Recognition of a Caldithrix hydrogenase maturation protease by a minibinder

The target was a hydrogenase maturation protease from Caldithrix, possibly a single domain of it: MIKIIGLGNALRGDDCVGLHILEGLRKAEFKRPVDIIEAGSDAFLLLEHLLAPEPLIIVDCAELGKEPGTFIKLRISEENLPEAAAGISLHGFSFAETYQMARKMGSSPNCTVFGIQPKSIEFNSDLSFEVKRNIPLIIDAIVEEVNAYEPEKDSDH

The starting design was a helical minibinder of 87 residues: DDDDDDDDDDLEELRKRLMELLRAMMKDGVDPDDAIKIFEKFFKVFDKIMKVMKERGMKDKALQRLLKRIKDFAESRMRKVIEEADQ

Predicted structure:
Amino acid sequence: MIKIIGLGNALRGDDCVGLHILEGLRKAEFKRPVDIIEAGSDAFLLLEHLLAPEPLIIVDCAELGKEPGTFIKLRISEENLPEAAAGISLHGFSFAETYQMARKMGSSPNCTVFGIQPKSIEFNSDLSFEVKRNIPLIIDAIVEEVNAYEPEKDSDH
Amino acid sequence: DDDDDDDDDDLEELRKRLMELLRAMMKDGVDPDDAIKIFEKFFKVFDKIMKVMKERGMKDKALQRLLKRIKDFAESRMRKVIEEADQ
């Protein structure tokens, strides 16, 4: 079962975009079952899912150097993790650090990140208009990723 | 016997502290004596988490698997540090 994990801090403007996207995803129609998990800024909870075998979709803000509300989709690998690490988290909780912890513990996480460019992560600010208006497009992209997922062959026993 | 167990029943704070110790445990170039102290603190926090979960009847299988895996990893690293210090 695919897990969709939202990261972010509800008190810091666009840094909460992943959480808002999860709210929309709970209302969306998927062609397969999903588990929608609000990890927020909880590194322990994120590590739990990175160590599990289920495929992951991570939703978080990321500094991309692009217009606010722009997003990327990136399948995480050891090769691209340094670039992903540079952009994915703008607060004290780091996806990349937690991913590396999971790797050192012997996990090979199957992980795709949707990173959304923030306009502002100032304390106690709401979502910016630019980010908020793009949420429906990002939700559609995540739904498409889930619906198009092709699980690898597993041993049947 | 007791100056660190008065308010430590907050499972969220204990989990946060466990992650901080795990991060410290994984840094490169940590002095072996300092690493052993970090492992000791880690296992104390780990044992408190397990005690709180038992007292509250928590049966979350995913959480139990995570904690077991974290413990196994920490024990493996501790054994390696001790072996290197004996050489």

The site on the target was a largely helical, nonpolar surface formed by A43, F44, L47, L51, M101 and M105, bordered by the charged D42, E48, E97 and K104. The starting binder met it with its first and third helices. All structures and outcomes described here came from computation, not measurement.

The first trial, D4→E/K16→F/A62→V, was predicted to stabilize the complex. On the binder's first helix, K16 had lacked a steady partner, whereas F16 rested against target G92 and F93, and binder E20 also reached F93. Binder position 4 stayed free, position 62 still grazed target E48, and binder I70 lost target L47. The aromatic contact was a plausible but untested cause of the gain. All three replacements were carried forward.

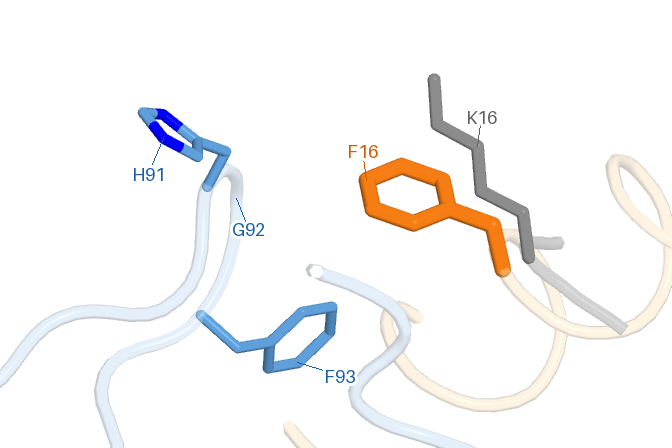
Binder K16→F beside target G92 and F93, with the old side chain gray, the new one orange and target residues blue. In every panel, a dashed line is a polar contact in that particular model; the description keeps to bonds found in a majority of the models.

L18→A/L22→A came out far behind in the prediction. These first-helix leucines had respectively brushed target F44 and leaned on M101. The variant could not be placed reliably, perhaps because alanine left too little nonpolar bulk on this face.

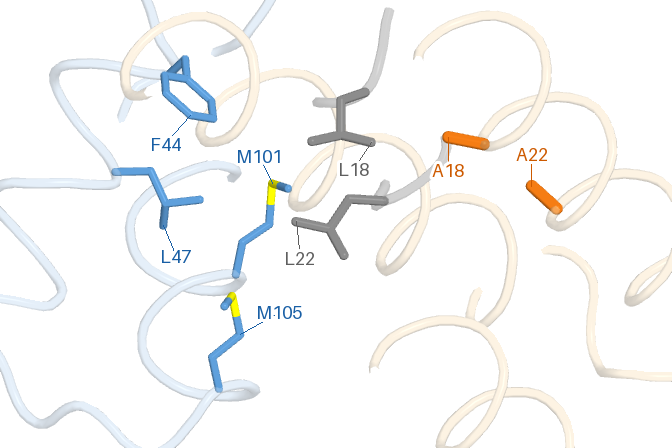
L18→A/L22→A, overlaid on the earlier pose, near target F44 and M101.

E20→Q/L22→R/R23→K was predicted to destabilize the complex greatly. Binder E20 and R23 had both touched target F93, and R23 had also formed a salt bridge with E97 and a hydrogen bond to the G92 backbone. No dependable arrangement emerged. Lysine may have reproduced those bonds poorly, or a charge at position 22 may have been costly beside target M101.

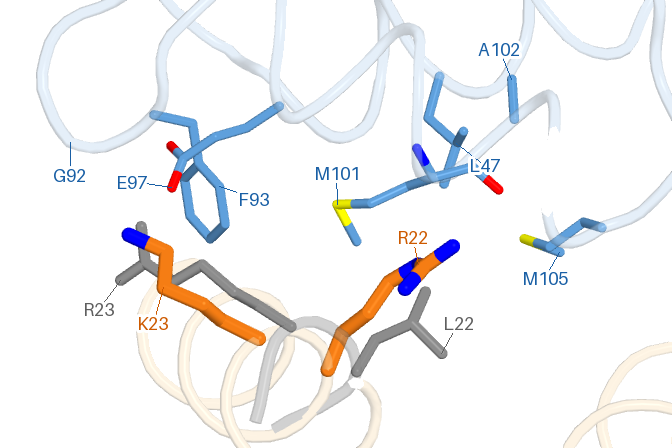
L22→R/R23→K, overlaid on the earlier pose, near target G92, E97 and M101.

R15→K/L63→Q/I70→M left the prediction essentially level with the best design so far and was not kept. Binder K15 retained target F44 but lost arginine's salt bridge to D42, and binder E12 now lay near that like charge. On the third helix, Q63 gave up target F44, while position 70 switched from M105 to F44. Gains and losses may have cancelled.

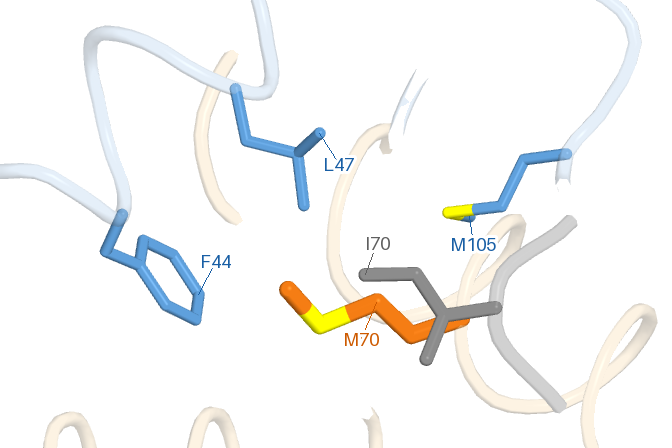
I70→M beside target F44, L47 and M105.

With F16→L/M19→A/L22→M, the design fell far behind in the prediction. Binder M19 had sat centrally, touching target A43, F44, L47, F93 and M101, a span that alanine could hardly cover. It was the natural suspect, although the variant gave no trustworthy structure and the other replacements also altered interface residues.

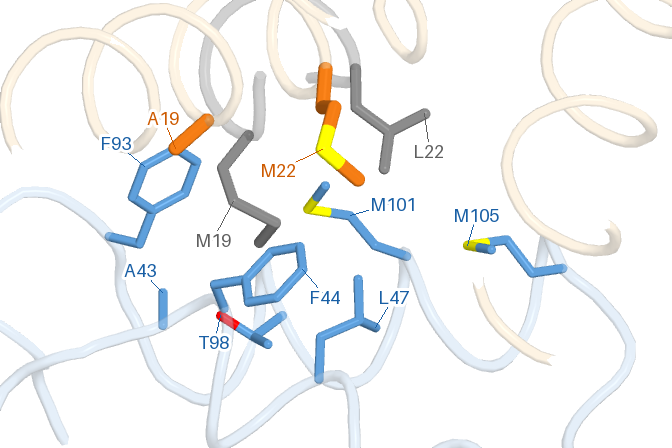
M19→A/L22→M, overlaid on the earlier pose, near target F44, L47 and M101.

A large destabilization was predicted for E20→I/L22→Y/R69→L. On the third helix, R69 had lain against target L51 and hydrogen-bonded to its backbone, a bond that a leucine side chain cannot make. Tyrosine may also have fitted poorly against target M101, but the variant's placement was too uncertain to tell.

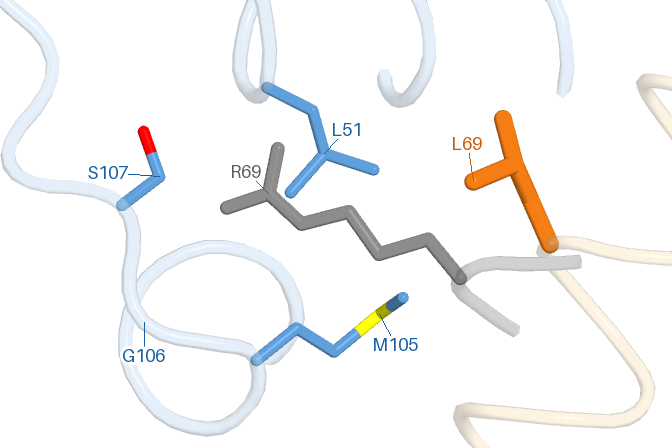
R69→L, overlaid on the earlier pose, near target L51 and S107.

The trial of L22→E/M26→Q ended far behind in the prediction. Binder L22 had touched target M101, and M26, a turn along the helix, had covered M101, K104 and M105. No convincing complex was found, plausibly because polar groups resist shedding water to lie against methionines.

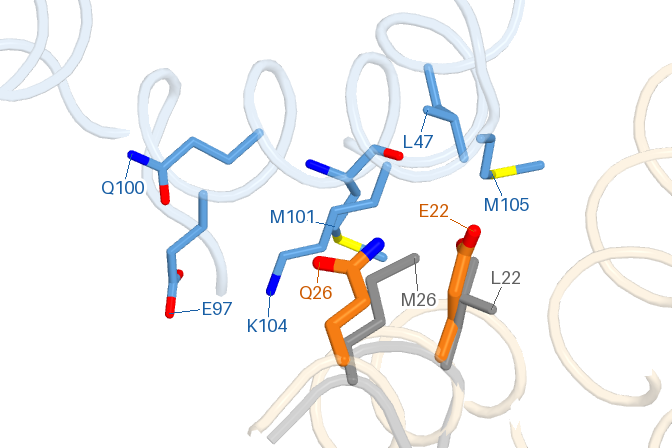
L22→E/M26→Q, overlaid on the earlier pose, near target M101, K104 and M105.

M26→V/R69→K/D72→K was predicted to destabilize the complex severely. The new contacts could not be established. Valine may have lacked methionine's reach toward target M101, K104 and M105, and K69 may have lost the bond to the L51 backbone. Binder D72 had made no lasting contact.

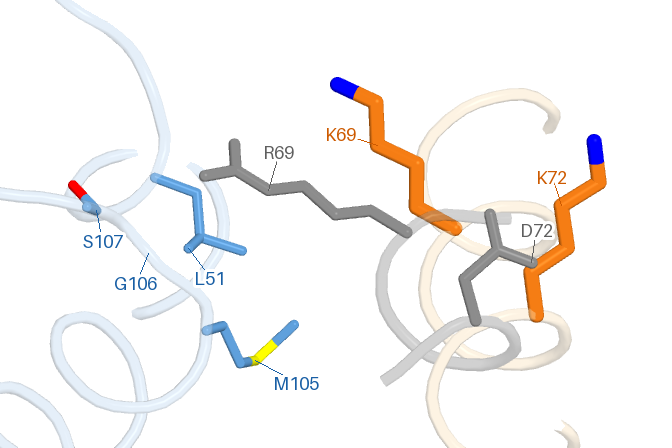
R69→K/D72→K, overlaid on the earlier pose, near target L51 and S107.

L22→I/M26→Y/F73→W came out far behind in the prediction. Binder I22 touched target M101 and added M105, Y26 kept M101 and K104 but lost M105, and W73 on the third helix stayed against M105. These modest shifts in contact did not explain so large a setback.

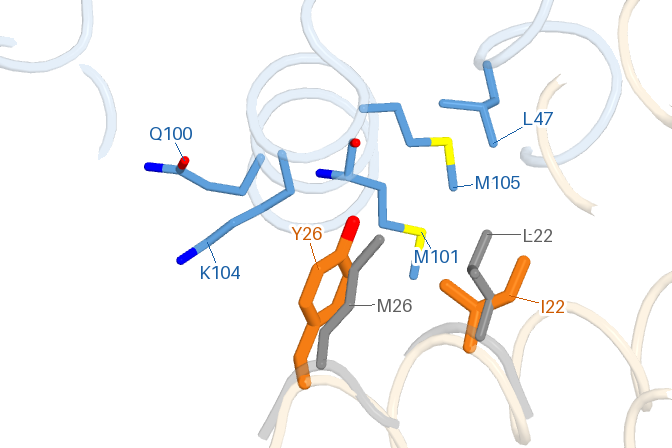
L22→I/M26→Y beside target M101, K104 and M105.

The prediction placed R69→K/R77→E/D86→K behind the best design so far. Binder K69 only skimmed target L51, without arginine's hydrogen bond, while binder E20 and M26 lost target F93 and M105 respectively. Neither charge reversal had a steady target partner, though either could have acted indirectly.

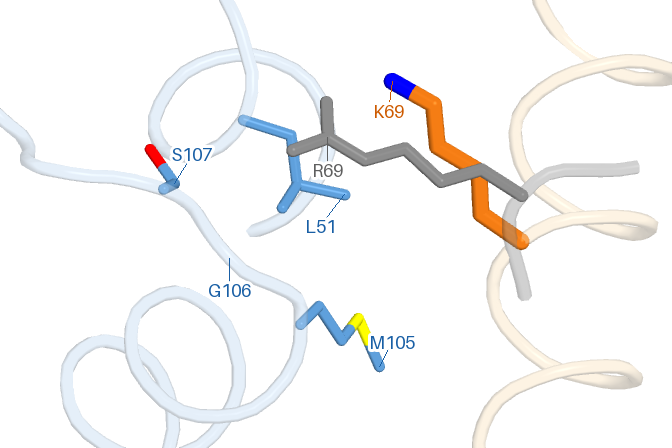
R69→K beside target L51, M105 and S107.

F46→L/L66→A/I70→M was predicted to stabilize the complex. On the third helix, shortening L66 surrendered target F44 and L51 but kept E48. Binder M70 now spanned target F44, L47, L51 and M105, where isoleucine had touched only M105. Since I70→M had brought no net gain in a trial that retained L66, alanine may have made room for the flexible methionine. Binder L18 and L22 also gained target F44 and M105 respectively, while binder F16 and E20 left target F93. Position 46, on the second helix, stayed outside the interface. All three replacements were kept.

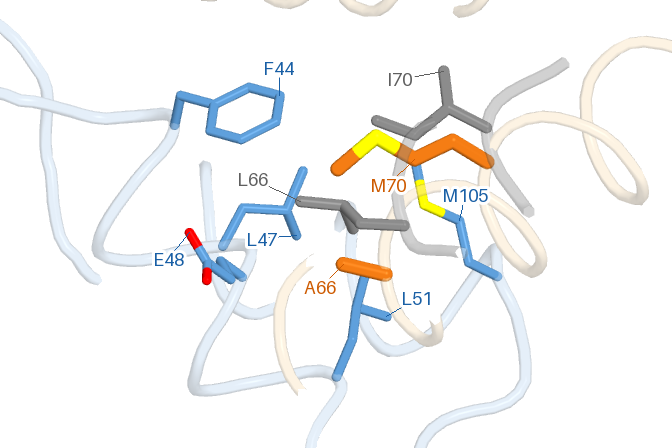
L66→A/I70→M beside target F44, L47, E48, L51 and M105.

D60→N/R65→W/A66→W trailed far behind this new design in the prediction. In a binder loop, N60 removed a like charge near target E48, and on the third helix W66 reached E48, L51 and A52. However, W65 lost arginine's contact with target P53, and binder L18, L22 and V62 lost F44, M105 and E48 respectively. The added bulk may have disturbed the seating of both helices.

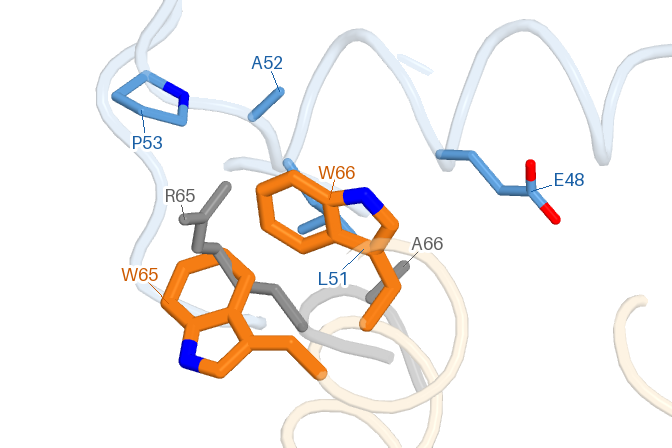
R65→W/A66→W beside target E48, L51, A52 and P53.

M26→R/V62→K/F73→R was predicted to destabilize the complex. The binder settled differently: position 26 left target M101 for L45 and a salt bridge with E48, position 62 lost E48, and position 73 moved from K104 and M105 to F44, F93 and the G92 backbone. The charges presumably suited the original nonpolar seats poorly.

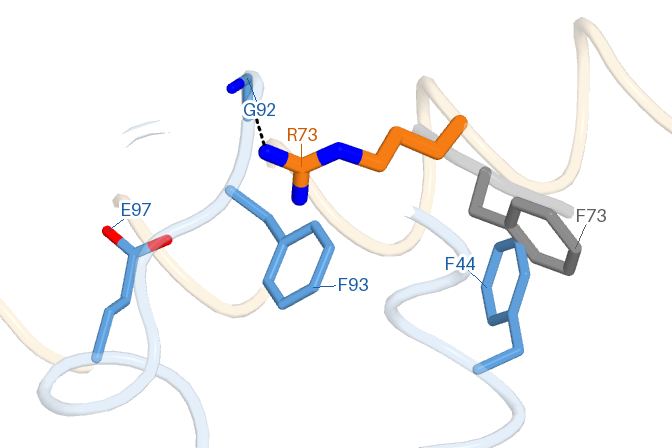
F73→R, with the old binder overlaid on the new pose, near target F44, G92 and F93.

For R23→G/M70→V/F73→I, the predicted destabilization was large. Glycine removed the side chain that had paired with target E97 and may have loosened the first helix. The smaller, branched residues at 70 and 73 probably covered less of the surface around target M105. Without a reliable model of the complex, these remained inferences.

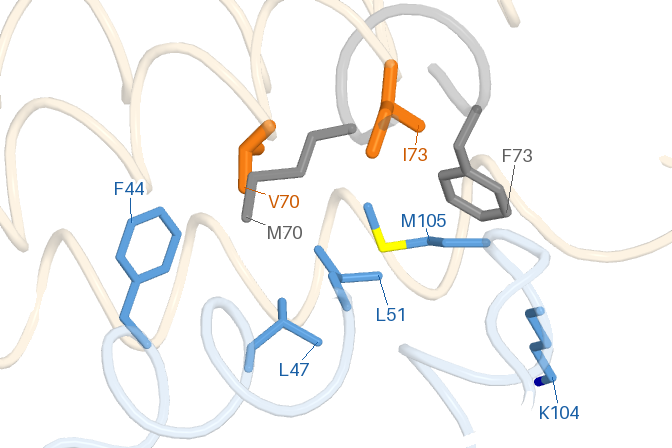
M70→V/F73→I with target F44, L47, L51, K104 and M105.

R15→K/R69→K came out ahead in the prediction and was kept. Binder K15 stayed on target F44, and binder K69 retained L51 but lost S107, while binder E12 approached the like-charged target D42. These contacts did not explain the gain. Both replacements had appeared in unsuccessful trials, but the arginines had since lost their bonds to target D42 and L51, so exchanging them may have cost less.

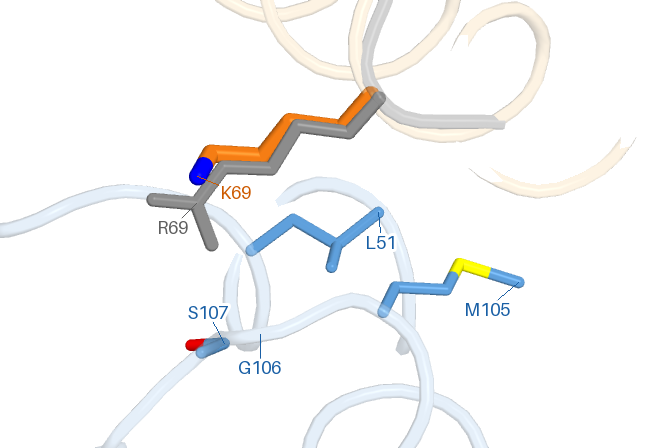
R69→K near target L51, G106 and S107.

The best design overall carried D4→E/R15→K/K16→F/F46→L/A62→V/L66→A/R69→K/I70→M and came out far ahead of the start in the prediction, with a confidently modelled interface. Its sequence was: DDDEDDDDDDLEELKFRLMELLRAMMKDGVDPDDAIKIFEKFFKVLDKIMKVMKERGMKDKVLQRALKKMKDFAESRMRKVIEEADQ

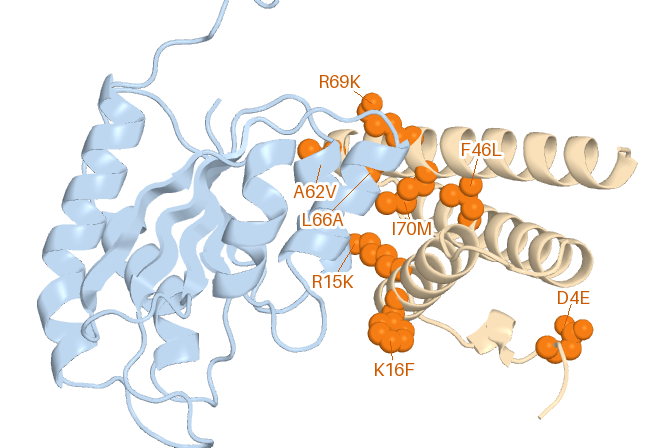
The final complex, with the target pale blue, the binder pale orange and side chains that differ from the start as orange spheres.

The predictions favored a binder that covered target F44, L47, L51, M101 and M105 with fitted nonpolar side chains: L18, M19, L22 and M26 on the first helix, and L63, M70 and F73 on the third. A long, flexible residue at 70 did well beside a small one at 66. At the rim, the favored design paired binder R23 with target E97 and accepted lysines at 15 and 69. The predictions disfavored combinations that shortened the central side chains, put charged or polar groups against the target's methionines, or introduced bulkier aromatics at 22, 26, 65, 66 or 73. Every variant that replaced binder L22, even with isoleucine or methionine, fell far behind, although no replacement was ever tested alone.